# Editing a minibinder against RfaY

The target was lipopolysaccharide core heptose(II) kinase RfaY from Fusobacterium.

Target sequence: MLIKEYYKNCAIYSYEKEYTELAKKILDNDYSLVKELKNTKRNYVSLIKVNNQNYIYKEARNEYIIPQRKLMTIFKNGEALETLKNVNSLIQYGFTEYIKPLIAVNKRKKGMINFSFLVMEYIEGKEDREQIDRILEKMKEIHKKGYYHGDFNPSNFLFSKENKLYILDTQCKKMLFGTYISHYDMLN

Starting minibinder: SPESPEERELRELKRFLLRMYDDRMASSDDDDDDDDDRREMARRLAAFLEDDDAVLEAVAALSQ

All structures and binding outcomes described here were predicted by computer, and none was measured.

## Step 1: p.Glu6Met/p.Glu9Leu/p.Arg38Lys

The binder's Glu6 and Glu9 in helix 1 and Arg38 in helix 2 had no steady contact with the target. Given these edits, the binder was predicted to bind about as well as before, so the starting design stayed the parent, the design on which the next edits were made. The new side chains also stayed clear of RfaY, which probably explains the lack of effect.

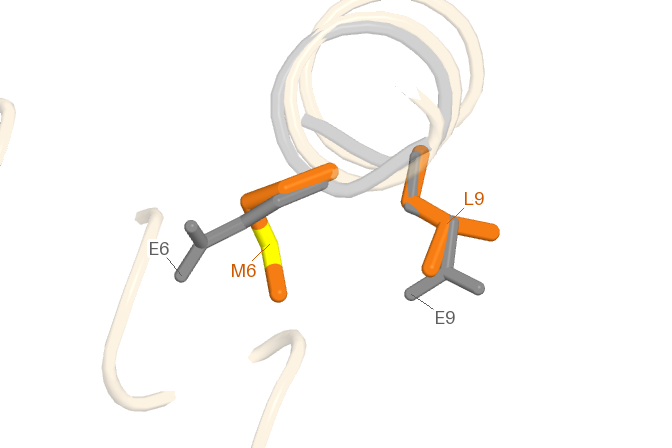
The p.Glu6Met/p.Glu9Leu edits, with old side chains gray and new ones orange; target residues, blue in the close-ups, are too distant to appear here. Here and below, any dashes link polar atoms that lie close in one sampled model; the description keeps to bonds found in a majority of the models.

## Step 2: p.Met41Trp/p.Ala47Tyr

In binder helix 2, Met41 rested against the target's Phe75, and Ala47 against its Lys110. The variant performed far worse than the parent in the predictions and was dropped. No reliable bound structure emerged, leaving no new contacts to inspect. Both edits added large rings, so crowding was a plausible cause.

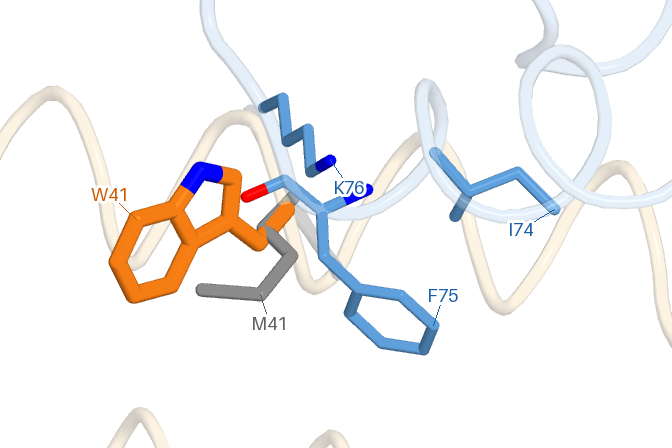
The p.Met41Trp edit beside target Ile74, Phe75 and Lys76.

## Step 3: p.Met41Ile/p.Phe48Val

This step paired Met41, the neighbor of target Phe75, with binder Phe48, whose ring lay against the target's Leu71, Ile74 and Met112. In silico, affinity fell sharply, and the parent was kept. The variant could not be placed with confidence. Valine is hydrophobic but probably too short to span that patch, although the isoleucine may also have contributed.

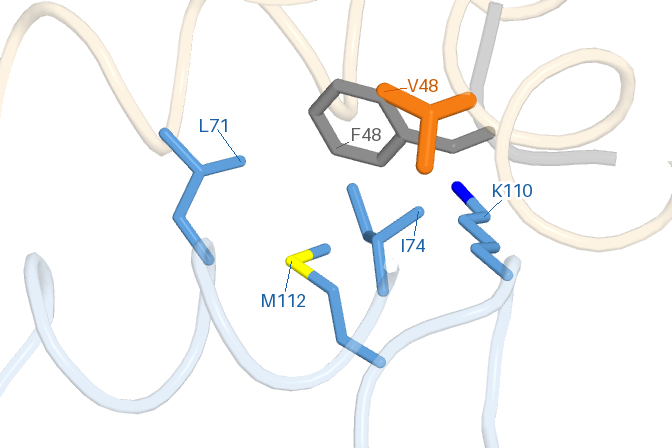
The p.Phe48Val edit with target Leu71, Ile74, Lys110 and Met112.

## Step 4: p.Met20Thr/p.Asp37Ser/p.Phe48Val

Besides Phe48, these edits replaced the binder's Met20, which leaned on target Met72 and Phe75 from helix 1, and Asp37, which grazed target Asn77. I'd call the combination a heavy loser for predicted binding, and it went no further. Its position on RfaY was uncertain. Shortening both Met20 and Phe48 likely removed much of the nonpolar surface that covered the target's helix.

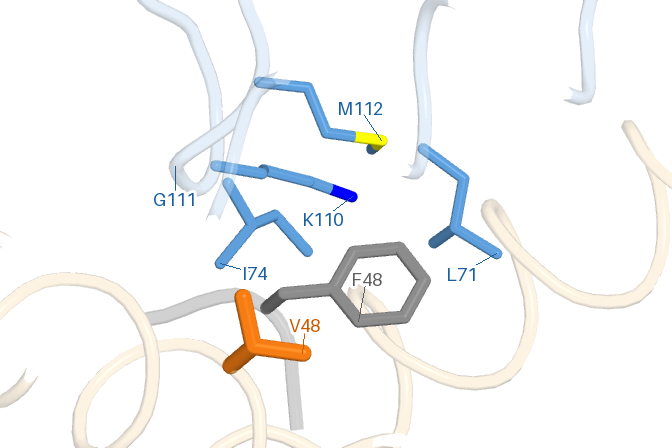
The p.Phe48Val edit amid target Leu71, Ile74, Lys110, Gly111 and Met112.

## Step 5: p.Leu17Pro/p.Arg43Lys/p.Ala61Met

Binder Leu17, in helix 1, touched the target's Leu71 and Phe75. Ala61, in helix 3, met target Pro67, while Arg43 had no regular partner. The edits rendered the binder far less potent in the model, and the parent stood. No convincing complex formed. Proline was a natural suspect because it lacks the backbone NH that a helix needs, but methionine could also have crowded Pro67.

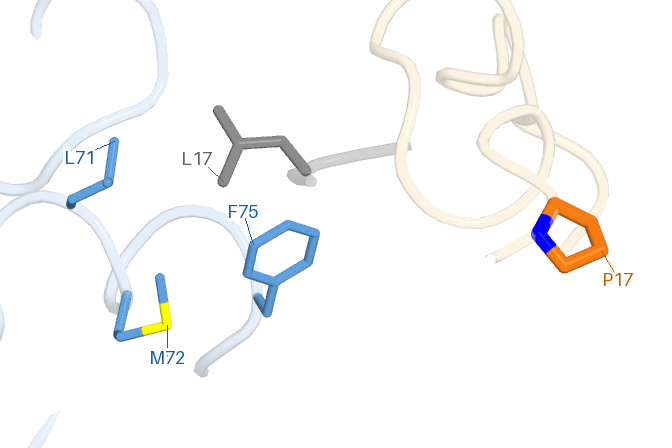
The p.Leu17Pro edit, overlaid on the parent's pose, near target Leu71, Met72 and Phe75.

## Step 6: p.Tyr21Phe/p.Arg24Ala/p.Leu62His

In binder helix 1, Tyr21 brushed target Phe75 and Arg24 lay against it. Leu62, in helix 3, covered the target's Pro67 and Gln68. Swapping in these residues left a much weaker predicted binder, which was discarded. With no dependable structure, I could only infer that alanine lost arginine's reach, or that the more polar histidine made a poor cover for Pro67.

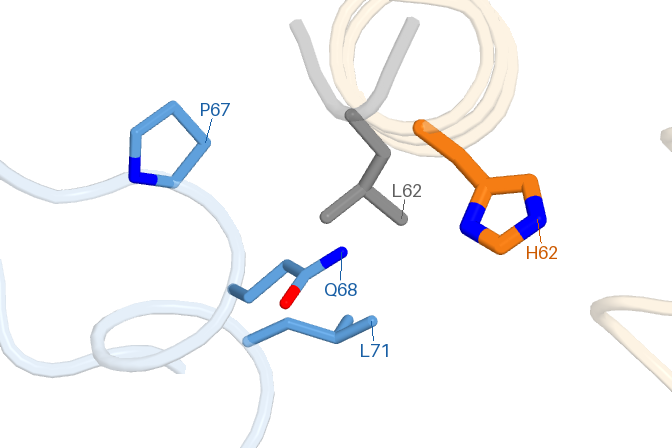
The p.Leu62His edit next to target Pro67, Gln68 and Leu71.

## Step 7: p.Arg44Asp/p.Phe48Ile/p.Asp51Phe

Binder Arg44 hydrogen-bonded to the backbone of target Ile74 and lay along Ile74, Arg108 and Gly111, despite sharing Arg108's positive charge. Asp51, in a binder loop, formed a salt bridge with target Lys110, and Phe48 filled its hydrophobic patch.

With all three replaced, the binder was expected to bind far worse, and the parent remained. No trustworthy pose was found. Aspartate might seem a better neighbor for Arg108, but it is short and cannot donate arginine's hydrogen bond. Losing the salt bridge and the Phe48 ring could have mattered just as much.

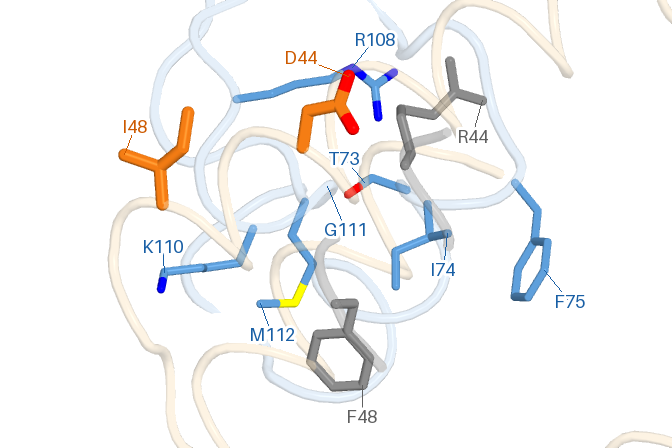
The p.Arg44Asp/p.Phe48Ile edits, overlaid on the parent's pose, with target residues including Ile74, Arg108, Lys110 and Met112.

## Step 8: p.Arg43Ile/p.Phe48Leu

Binder Arg43 made no lasting contact, whereas Phe48 reached target Leu71, Ile74 and Met112. Against RfaY, the modelled variant fell far below the parent and was set aside. It had no well-defined binding position. Since Arg43 lay off the interface, the result suggested that even leucine could not replace the broad, flat ring, though an indirect effect of Ile43 remained possible.

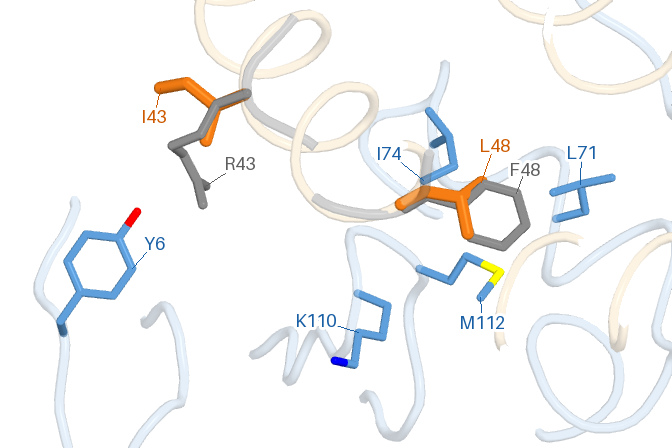
The p.Arg43Ile/p.Phe48Leu edits with target Tyr6, Leu71, Ile74, Lys110 and Met112.

## Step 9: p.Met41Gln/p.Phe48Met/p.Asp51Ser

These edits changed the binder's contacts with target Phe75 (Met41), the patch around Ile74 (Phe48) and Lys110 (Asp51). Computed affinity dropped steeply, so none was retained. The complex was too uncertain to interpret. Glutamine brought a polar group to a greasy site, methionine lacked the ring's shape, and serine had no charge for the salt bridge; any of these could have hurt.

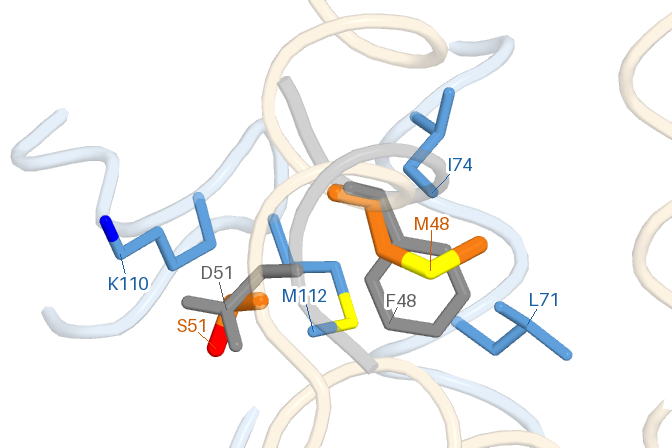
The p.Phe48Met/p.Asp51Ser edits near target Leu71, Ile74, Lys110 and Met112.

## Step 10: p.Arg24Gly/p.Leu45Phe/p.Leu62Val

Each binder helix received an edit. Arg24 had touched target Phe75, Leu45 had met Ile74 and Phe75, and Leu62 had covered Pro67 and Gln68. I'd rate the set a major loss for predicted binding, and the parent was unchanged. No credible arrangement appeared. Glycine and valine shortened contacting side chains and are poorer helix formers, while phenylalanine may have overfilled the leucine's space.

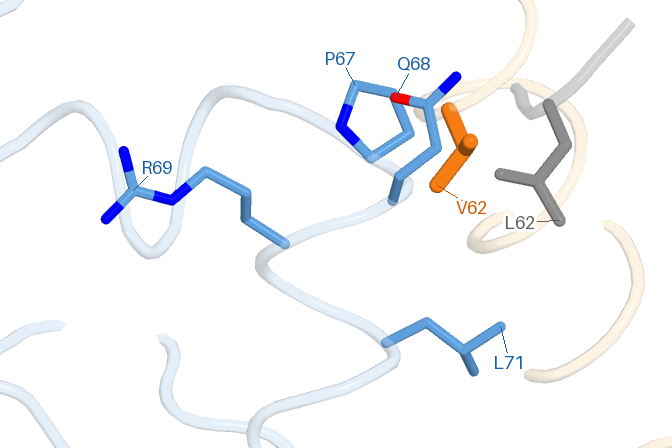
The p.Leu62Val edit, overlaid on the parent's pose, beside target Pro67, Gln68, Arg69 and Leu71.

## Step 11: p.Leu10Ala/p.Met41Val

Binder Leu10, in helix 1, had no steady target contact, and Met41 sat against target Phe75. The pair made the binder more potent in the predictions, and this variant became the parent.

Ala10 stayed off the target and Val41 kept the Phe75 contact, so the contacts did not explain the gain. A compact, less flexible side chain may have suited position 41, but neither edit was tried alone. The similar isoleucine in step 3 had been accompanied by the loss of Phe48, so that result did not rule this out.

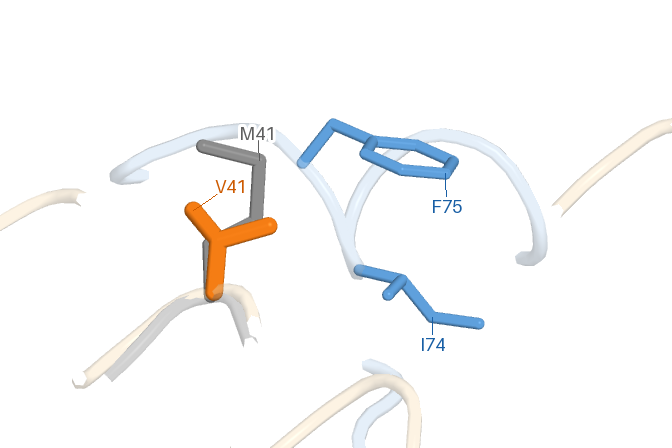
The p.Met41Val edit beside target Ile74 and Phe75.

## Step 12: p.Tyr21Val/p.Arg44Tyr

Binder Tyr21 only skimmed target Phe75, while Arg44 bonded to the Ile74 backbone and ran past Arg108 and Gly111. Swapping in valine and tyrosine left a far weaker modelled binder, so the step 11 parent was kept. The variant found no reliable placement. A rigid ring probably could not follow arginine's path to the backbone, although Tyr21 may also have supported the binder's fold.

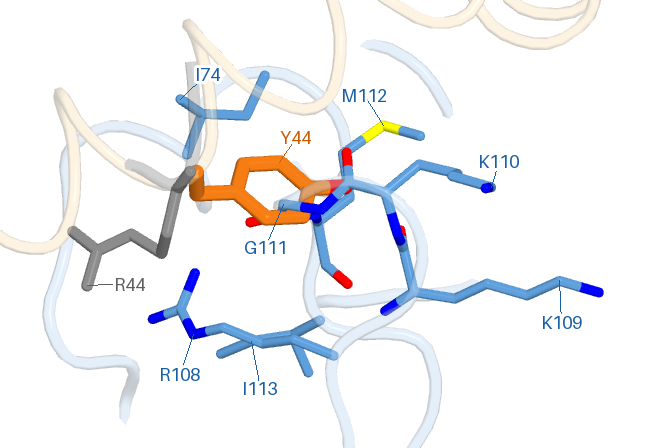
The p.Arg44Tyr edit, overlaid on the parent's pose, with target Ile74 and the stretch from Arg108 to Ile113.

## Step 13: p.Leu17Ala/p.Arg44Asp/p.Phe48Thr

Binder Leu17 touched target Leu71 and Phe75, Arg44 held the Ile74 backbone, and Phe48 covered Leu71, Ile74 and Met112. Given smaller residues at all three sites, the binder was predicted to bind much worse, and the edits were abandoned. No firm pose resulted, likely because so much central packing disappeared along with the hydrogen bond.

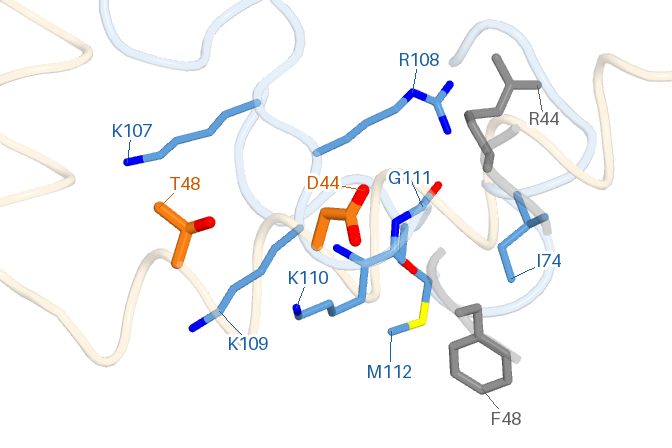
The p.Arg44Asp/p.Phe48Thr edits, overlaid on the parent's pose, with target Ile74 and the stretch from Lys107 to Met112.

## Step 14: p.Leu17Trp/p.Ala47Arg/p.Ala54Asp

Binder Leu17 lay against target Leu71 and Phe75. In this parent, Ala47 just grazed target Lys110 and Gly111, and Ala54, in helix 3, rested on Lys110. The variant performed far worse computationally and was not carried forward. Its bound structure was unresolved. Tryptophan may have been too bulky, and arginine may have repelled Lys110. Any attraction between Asp54 and that lysine was apparently not enough to compensate.

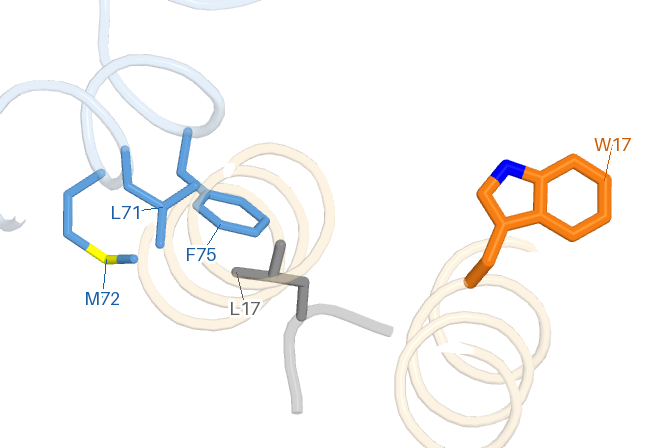
The p.Leu17Trp edit, overlaid on the parent's pose, near target Leu71, Met72 and Phe75.

## Step 15: p.Glu6Met/p.Glu9Leu/p.Ala58Met

The binder's Glu6 and Glu9, in helix 1, and Ala58, in helix 3, all lacked steady target contacts. In silico, the edits raised affinity, and the variant became the parent.

Met58 now reached the target's Pro67, Leu71 and Met112, extending the hydrophobic patch that Phe48 also used. Met6 and Leu9 still made no steady contact and had been part of a neutral variant in step 1. Met58 was therefore the likeliest source of the gain, although it was never tested alone.

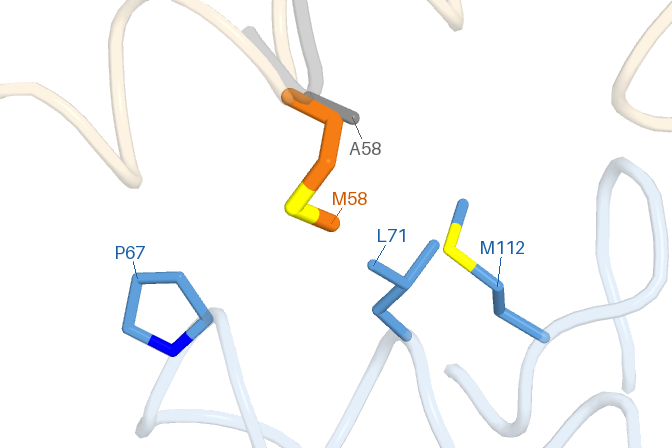
The p.Ala58Met edit with target Pro67, Leu71 and Met112.

## The resulting design

The best design came from step 15 and carried p.Glu6Met/p.Glu9Leu/p.Leu10Ala/p.Met41Val/p.Ala58Met. It was predicted to bind far better than the starting design, with a confidently modelled interface.

Final sequence: SPESPMERLARELKRFLLRMYDDRMASSDDDDDDDDDRREVARRLAAFLEDDDAVLEMVAALSQ

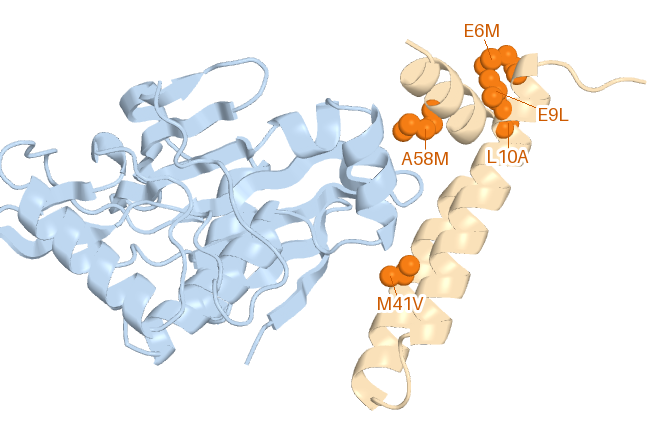
The whole final complex, with the target pale blue, the binder pale orange and the side chains that differ from the start shown as orange spheres.

## What RfaY wants from a binder

The predictions favor hydrophobic cover for the target's helical Pro67, Leu71, Met72, Ile74 and Phe75, together with Met112 on a nearby strand. On the binder, that means an aromatic Phe48, a long, flexible Met58 and a compact Val41. Leu17, Met20 and Leu45 complete the packing, with Ala61 and Leu62 over Pro67.

Around this core, the favored design uses long Arg44 and Arg24 side chains, with hydrogen bonds to the backbone of target Ile74 and Phe75, respectively. Acidic Glu40 and Asp51 pair with the target's Lys4 and Lys110, and small alanines at binder positions 47 and 54 fit against Lys110.

The predictions argue most consistently against replacing Phe48, and also against giving up Arg44, shortening the contacting leucines, putting proline in a helix or adding bulk at sites already filled. Because the edits came in groups, these warnings are inferences. Added size looks most promising where a small residue falls short of a hydrophobic patch, as Ala58 did.